Side-chain replacements in a nanobody against an HPt domain-containing protein

The target was an HPt domain-containing protein from Negativicutes: MTVYRIQIDQELADLIPGFMENRNSDIIQLTAALQQEDYAKIMVVGHTLKGIGGGYGFPVITDLGAAIEQAAKDQDIDKAYELVAELKAYLQSVEIVYE

The starting nanobody, numbered sequentially along its chain, was: DVQLVESGGGLVQPGGSLRLSCVASGFTISTAYMGWVRQAPGKGLEWVSYILPSGITSYADSVEGRFAISRDNAKNTLYLQMNRLKPEDTAVYYCAKEYVPGTGTRVDPSQIAGQGTQVTVSS

The predicted pose of the binder on its target:
């Protein structure tokens, strides 16, 4: 199994578990919204991911969030599925190392 | 066994261009998170760019607009096109398999598999 080690500032250590749990909740919401083709919901969740990823040291989350938001704006359901699958795979593959 | 072989470095004047290559073996480059990192003389490792399996690219602020990461899946090869090179771009450049940047620009040395390729930008 591939594991990506991400180095995070020790000062953020107390915040990261809650941050990651919220991302799991986002995946659940996105999965449901994809099944309903609820582009408004996909767009909102994508926008939130775009806004918060960089601040916690996860620029991949920012980039995927922006792409998910854009796919929803384009009503491209196939692209939205692809991007959410990539986000889920990324979240399952990270291992956080505090410095 | 995973192998990454960097090439394409050299000596170039400020404002010049170089294209770096990284030939990968032991895995399929298109399904991996791939990136470029660099180490300037006397400095630690600094991330430069990454490309996601979906094709989304990202760049460090210091190189955005000047560098372009790409890949050729048929050749299992990663590229870094470097334009408008500056003396501060002088470094050994490494490609990195499954690279994911964290807080700041620092890179875990254990994510580096190749020997790198030297880029020297000198007036």
């Amino acid at each position: 199994m591939t594991v990506y080690r991400i180095q995070i500032d020790q000062e953020l250590a107390d915040l990261i578990p809650g941050f990651m749990e919220n991302r799991n909740s986002d995946i659940i919401q996105l999965t449901a919204a994809l099944q309903q083709e609820d582009y408004a919901k996909i767009m909102v969740v994508g926008h939130t991911l775009k806004g918060i990823g960089g601040g916690y040291g996860f620029p991949v989350i920012t980039d995927l969030g922006a792409a998910i938001e854009q796919a929803a704006k384009d009503q491209d359901i196939d692209k939205a599925y692809e991007l959410v699958a990539e986000l889920k795979a990324y979240l399952q593959s990270v291992e956080i190392v505090y410095e | 066994d995973v192998q990454l072989v960097e090439s394409g470095g050299g000596l170039v004047q400020p404002g010049g261009s170089l294209r770096l290559s990284c030939v990968a073996s032991g895995f399929t480059i298109s399904t991996a998170y791939m990136g470029w990192v660099r180490q300037a003389p006397g400095k630690g490792l600094e991330w430069v760019s990454y490309i996601l399996p979906s094709g989304i690219t990202s760049y460090a602020d210091s190189v955005e607009g000047r560098f372009a990461i790409s890949r050729d899946n048929a050749k299992n090869t990663l590229y870094l096109q470097m334009n408008r090179l500056k003396p501060e771009d002088t470094a050994v450049y490494y490609c990195a398999k499954e690279y994911v940047p964290g807080t700041g620009t620092r890179v875990d040395p254990s994510q580096i598999a190749g020997q790198g390729t030297q880029v020297t930008v000198s007036s």

Nothing was measured, and all structures and effects on binding were computed.

In the first variant, T103R, interaction with the target was predicted to be disfavoured. The binder's Thr103 had made a backbone-to-backbone hydrogen bond with Gln7, on a strand of the target, and with arginine the complex could not be modelled reliably. Arginine has the same backbone groups, so its long side chain may have been hard to fit with the main chains paired. The starting design remained the template.

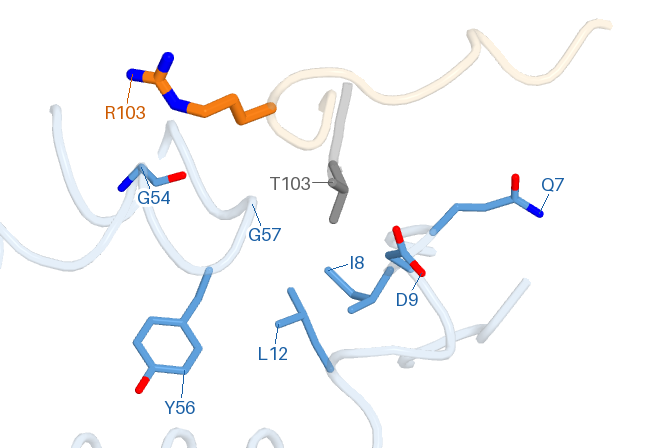
T103R, with the old side chain in gray, the new one in orange, and target residues including Gln7, Ile8 and Asp9 in blue. Only one of the repeated predictions is pictured each time, with dashes for its possible hydrogen bonds; the text follows the consensus of the predictions, so the two can differ.

Grafting I56V+S58L onto the template greatly loosened its predicted grip. The binder's Ile56 had rested against Asp63 and Ala67 on a target helix, while its Ser58 hydrogen-bonded to that aspartate. The variant had no dependable placement. Valine offers less packing surface and leucine cannot hydrogen-bond to a carboxylate, so either could have contributed.

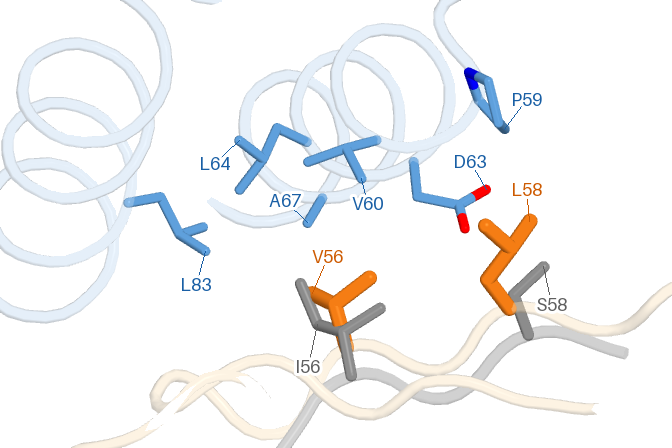
I56V+S58L beside target residues Pro59, Asp63 and Ala67.

There was reason to expect that S54R+G102F made binding much weaker. The binder's Ser54 had held target Glu86 through both backbone and hydroxyl, and its Gly102 had just brushed target Ile6, Gln7 and Gly57. No convincing complex emerged, perhaps because large side chains crowded one or both sites.

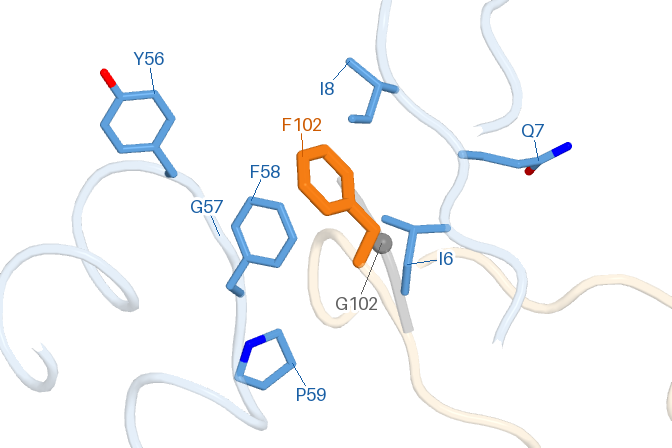
G102F near target residues Ile6, Gln7 and Gly57.

Introduced into the binder, E98M gave a predicted affinity that was severely compromised. The binder's Glu98 had lain against target Thr2 and Tyr4. Methionine could in principle pack similarly, yet the variant could not be placed with confidence, and the contacts did not explain why.

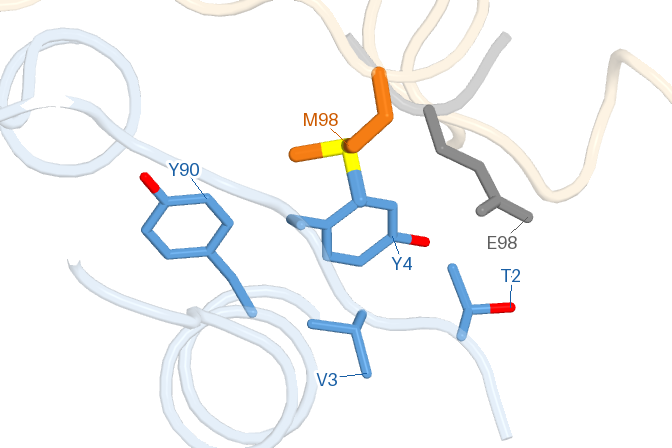
E98M with target residues Thr2, Tyr4 and Tyr90.

With Y33R+I56N, the modelled interaction was strongly disfavoured. The binder's Tyr33 had nestled against target Tyr4 and Tyr90, and its Ile56 against target Asp63 and Ala67. The variant's position was uncertain. Both replacements put more polar groups at packing sites, a plausible cost that could not be divided between them.

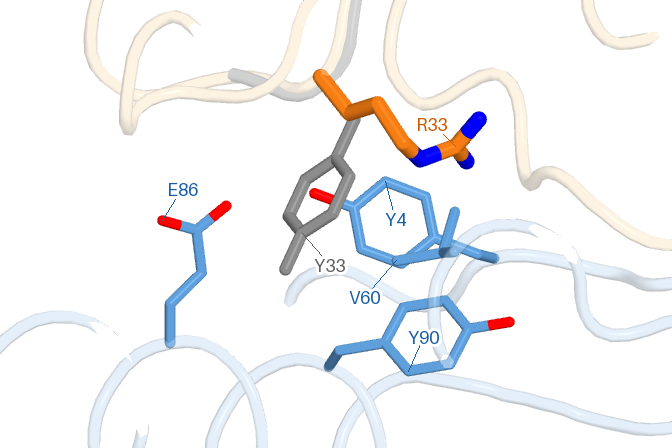
Y33R laid onto the template's pose, with target residues Tyr4, Glu86 and Tyr90.

Putting S54K alone on the template loosened its computed grip considerably. A lysine near target Glu86 might look attractive, but it removed the hydroxyl with which the binder's Ser54 had bonded to that carboxylate, and no reliable complex resulted. The close approach of the backbone probably suited a small donor better than a long, charged one.

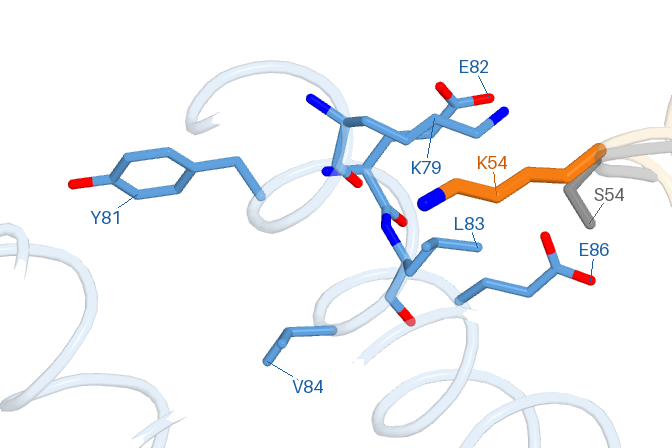
S54K laid onto the template's pose, near target residues Lys79, Leu83 and Glu86.

The S54K+E98R variant was expected to bind much more weakly. It again gave up the serine that bonded to target Glu86, and also reversed the binder's charge beside target Thr2 and Tyr4. Its binding mode was unresolved. Since S54K had been damaging alone, the arginine's share was unknown.

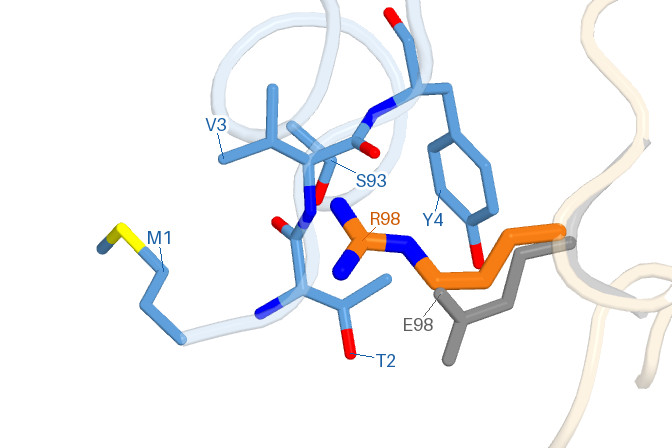
E98R laid onto the template's pose, near target residues Thr2, Val3 and Tyr4.

Once introduced, S58R gave an improved predicted affinity. Where the binder's Ser58 had hydrogen-bonded to target Asp63, Arg58 formed a salt bridge with it and also leaned on target Pro59. Charge pairing and added packing apparently outweighed a lost contact between the binder's Leu52 and target Glu86. This variant became the template.

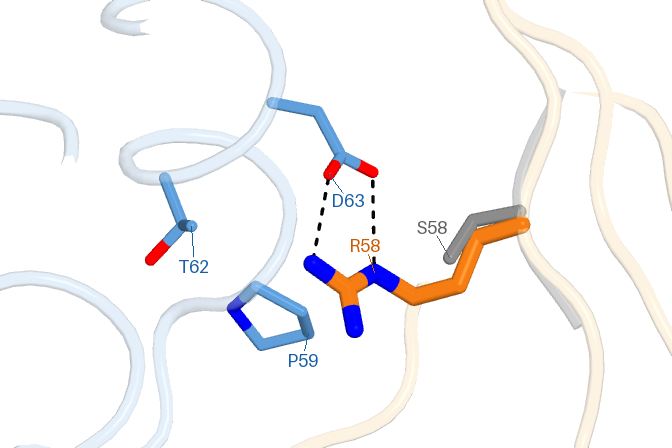
S58R with target residues Pro59, Thr62 and Asp63.

In the G102Q variant, interaction was predicted to be disfavoured. The binder's Gln102 packed against target Ile6 and Gln7, which glycine had only grazed. However, its Thr103 lost the backbone pairing with target Gln7, and its Tyr50 lost a hydrogen bond to the backbone of target Val60. Making room for glutamine seemed to cost more than the packing returned.

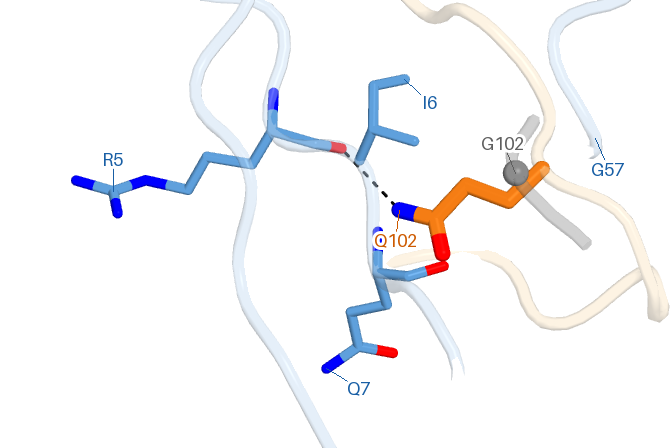
G102Q beside target residues Arg5, Ile6 and Gln7.

Grafting P53V+E98M onto the template greatly improved its modelled grip. The binder's Met98 kept glutamate's packing against target Thr2 and Tyr4. Its Val53 scarcely reached target Glu86, on which proline had rested, while its Tyr33 gained both packing and a hydrogen bond with that glutamate. Removing proline may have let the surrounding residues settle differently. Still, E98M alone had fared badly before Arg58 was present, and P53V was never tried alone, so neither could take the credit. Both were carried forward with S58R as the new template.

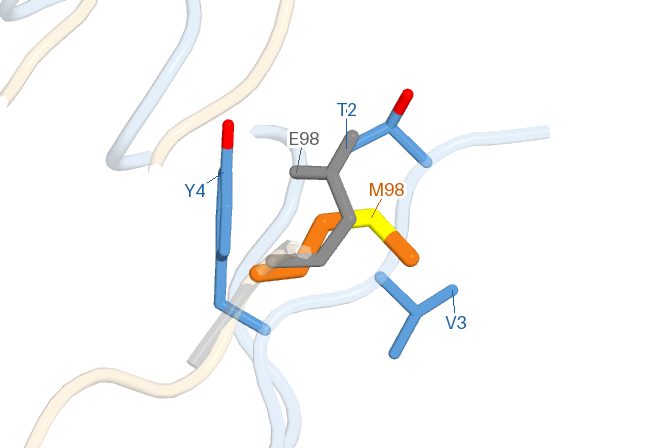
E98M beside target residues Thr2, Val3 and Tyr4.

There was reason to expect much weaker binding from Y33F+T103I. The binder's Phe33 preserved the ring's packing against target Tyr4, Val60, Glu86 and Tyr90, but lacked the hydroxyl that bonded to Glu86. In this template, Thr103 had supplemented its pairing with target Gln7 by contacting Ile8 and Asp9 and hydrogen-bonding to the latter's backbone and side chain. Isoleucine abandoned all of this for target Tyr56 and Gly57. The lost polar contacts probably mattered more than the new packing, which included the binder's Val100 against target Tyr90.

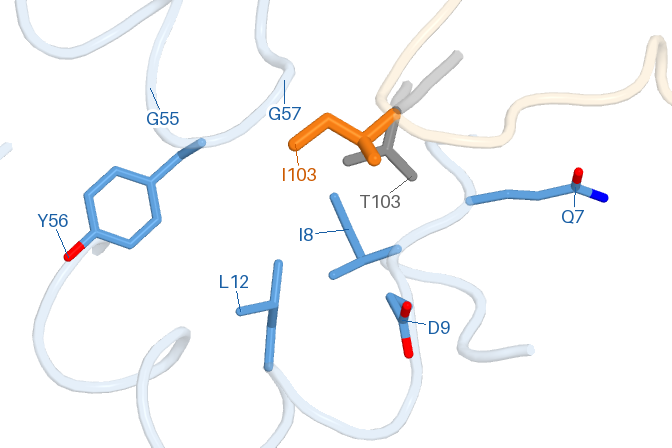
T103I among target residues Gln7, Asp9, Tyr56 and Gly57.

Introducing R58I left the predicted affinity badly compromised. Isoleucine could not reproduce the salt bridge from the binder's Arg58 to target Asp63, and no trustworthy arrangement was found. Serine and arginine had both engaged that aspartate, suggesting that it needed a polar partner.

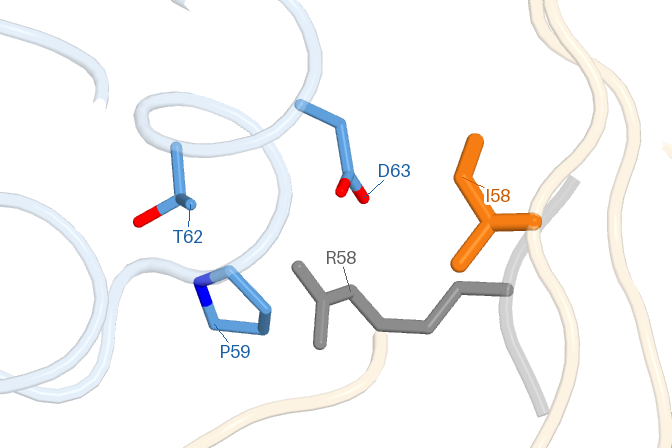
R58I near target residues Pro59, Thr62 and Asp63.

With S54R+G102D, the computed interaction was heavily disfavoured. The binder lost its serine hydroxyl at target Glu86 and acquired a carboxylate where glycine had skimmed the target's Ile6 to Ile8 stretch, Gly57 and Pro59. The complex was poorly defined. Crowding at either site, or partial burial of the new acid, could have been responsible.

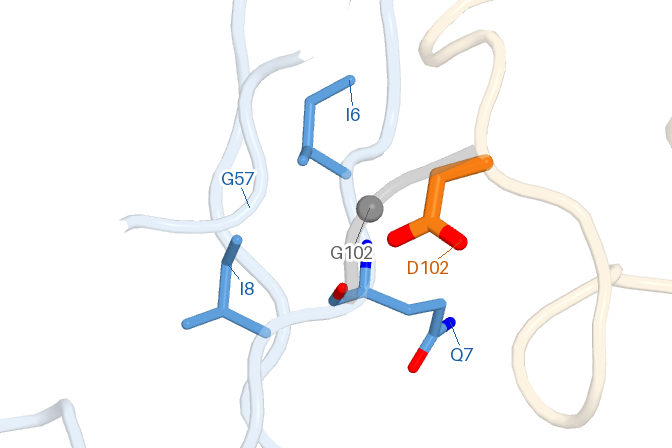
G102D laid onto the template's pose, with target residues Ile6, Gln7, Ile8 and Gly57.

Adding L52Y+T103Y to the template sharply loosened its predicted grip. The binder's Leu52 had made a hydrophobic contact with target Val60 and Leu64, and its Thr103 had fastened onto the strand from target Gln7 to Asp9. Tyrosine may have been too bulky at either site, although the model was too uncertain to show this.

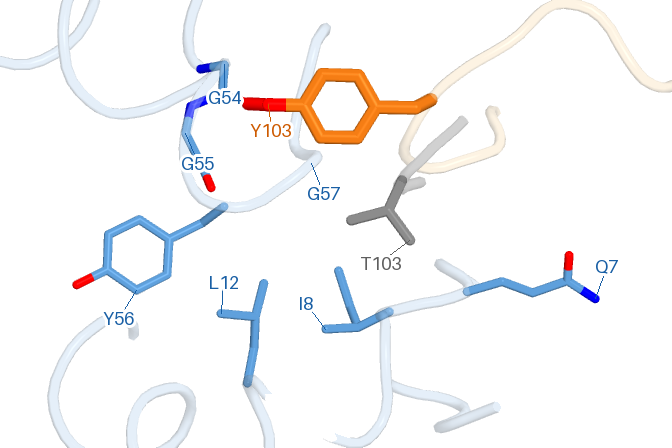
T103Y near target residues Gln7, Ile8, Leu12 and Tyr56.

Y33K was expected to make binding far weaker. The binder's Tyr33 had fitted among target Tyr4, Val60 and Tyr90 while bonding to Glu86. Lysine offered that glutamate a complementary charge, but the variant found no clear docking position, suggesting that charge could not substitute for the ring and its hydroxyl.

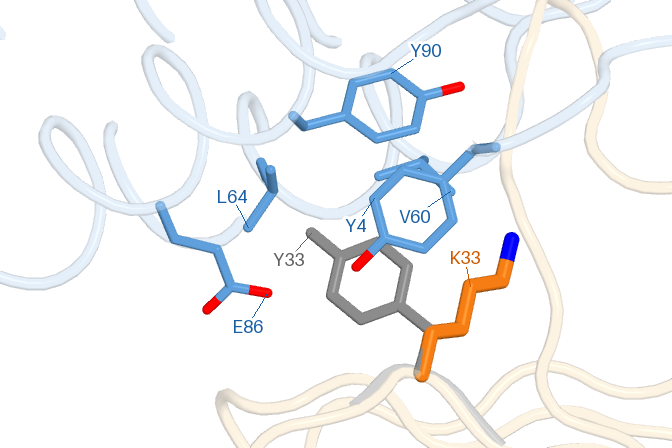
Y33K laid onto the template's pose, among target residues Tyr4, Val60, Glu86 and Tyr90.

Introduced into the current template, T103R gave a severely compromised predicted affinity. This time the binder's Arg103 could be placed, lying against target Leu12 and hydrogen-bonding to the backbone of target Gly55. Threonine's contacts with target Gln7, Ile8 and Asp9 were gone, and the new ones appeared to be a poor exchange for that hold on the strand.

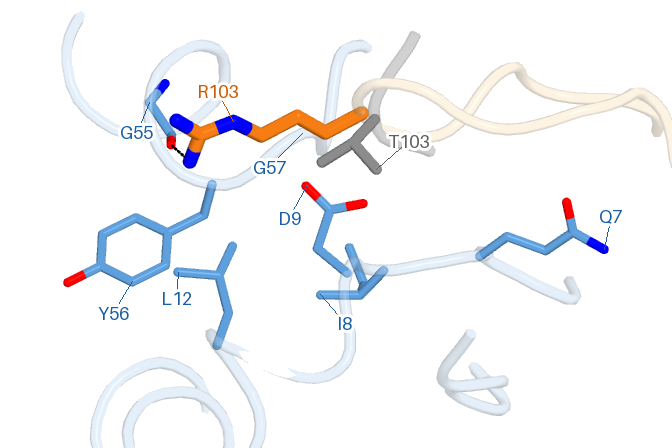
T103R with target residues Gln7, Asp9, Leu12 and Gly55.

In the Y33H variant, interaction was predicted to be strongly disfavoured. Histidine kept an aromatic ring capable of hydrogen bonding, yet gave no credible complex. Being smaller and more polar than the binder's Tyr33, it probably could not both cover target Tyr4, Val60 and Tyr90 and reach Glu86.

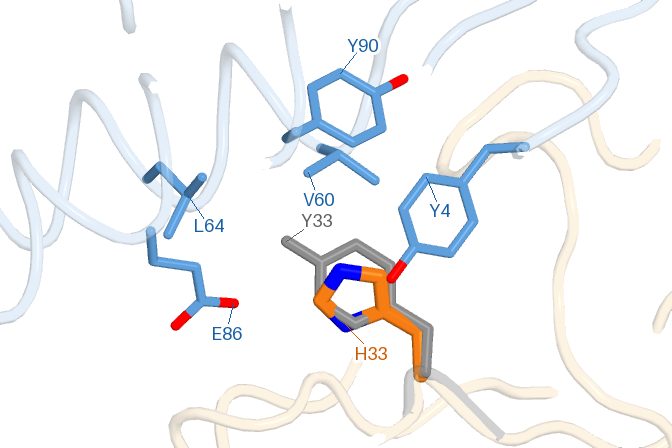
Y33H laid onto the template's pose, beside target residues Tyr4, Val60, Glu86 and Tyr90.

Grafting L52F+G102R onto the template greatly loosened its modelled grip. Phenylalanine retained the hydrophobic character of the binder's Leu52 beside target Val60 and Leu64 but changed its shape, while arginine added bulk and charge next to the target's Ile6 to Ile8 stretch. With the binding geometry unsettled, a poor fit at either site remained possible.

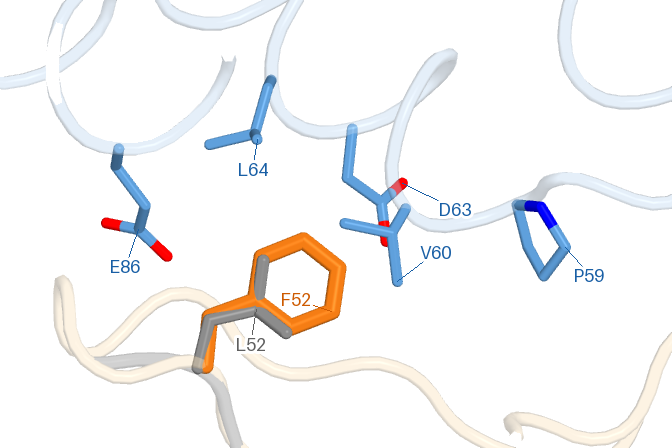
L52F laid onto the template's pose, near target residues Val60, Leu64 and Glu86.

There was reason to expect that I56L+G102V made binding much weaker. Leucine altered the branching of the binder's Ile56, which had lain against target Asp63, and valine put a branched side chain where glycine had lightly met the target strand. No firm placement emerged. The result fitted a need for glycine's size or flexibility, though I56L may also have contributed.

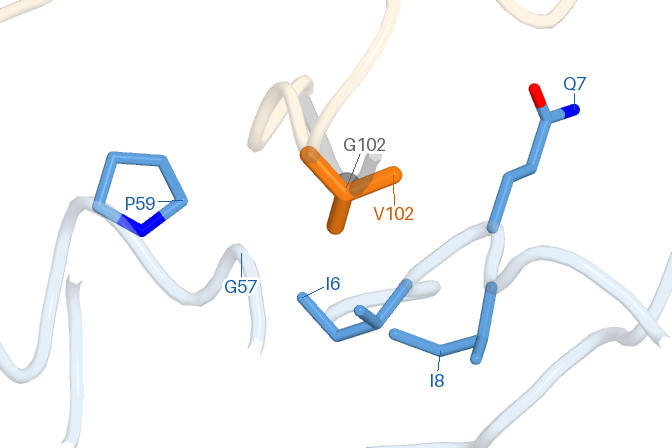
G102V beside target residues Ile6, Gln7, Gly57 and Pro59.

The best design overall carried P53V+S58R+E98M: DVQLVESGGGLVQPGGSLRLSCVASGFTISTAYMGWVRQAPGKGLEWVSYILVSGITRYADSVEGRFAISRDNAKNTLYLQMNRLKPEDTAVYYCAKMYVPGTGTRVDPSQIAGQGTQVTVSS

It was predicted to bind far better than the starting nanobody, with moderate confidence in the modelled interface.

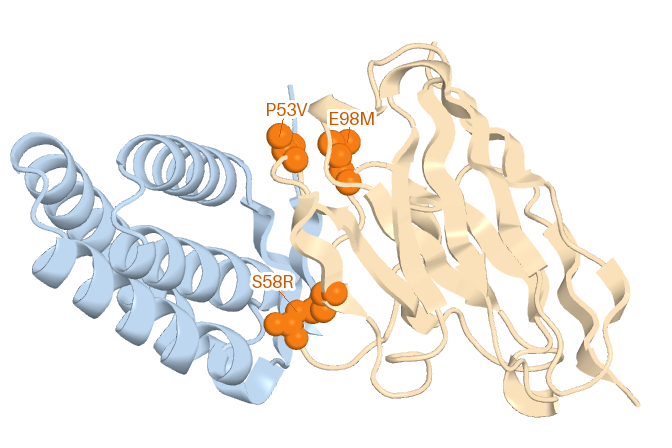
The whole final complex, with the target in pale blue, the binder in pale orange and the side chains of P53V+S58R+E98M as orange spheres.

The predictions favoured a binder that gave the target's acidic residues closely fitted polar partners. Target Asp63 took a salt bridge from the binder's Arg58 and a hydrogen bond from its Tyr50, which also bonded to the backbone of target Val60. Target Glu86 was best served by the binder's small Ser54 and its Tyr33, whose ring also covered target Tyr4, Val60 and Tyr90. The target strand from Gln7 to Asp9 favoured threonine at binder position 103, with glycine beside it at 102.

Aliphatic binder side chains completed the favoured interface: Leu52 against target Val60 and Leu64, Ile56 against Asp63, Val100 against Ile6 and Val60, and Met98 against Thr2 and Tyr4. That methionine was favoured only in company with the binder's Val53 and Arg58, and its Tyr50 and Val100 were never varied. Within the binder, the predictions argued against long cations at 54, hydrophobic residues at 58, and replacing Tyr33, Gly102 or Thr103. Aromatics at 52 and changes at 56 also looked unpromising, although they were seen only alongside other replacements.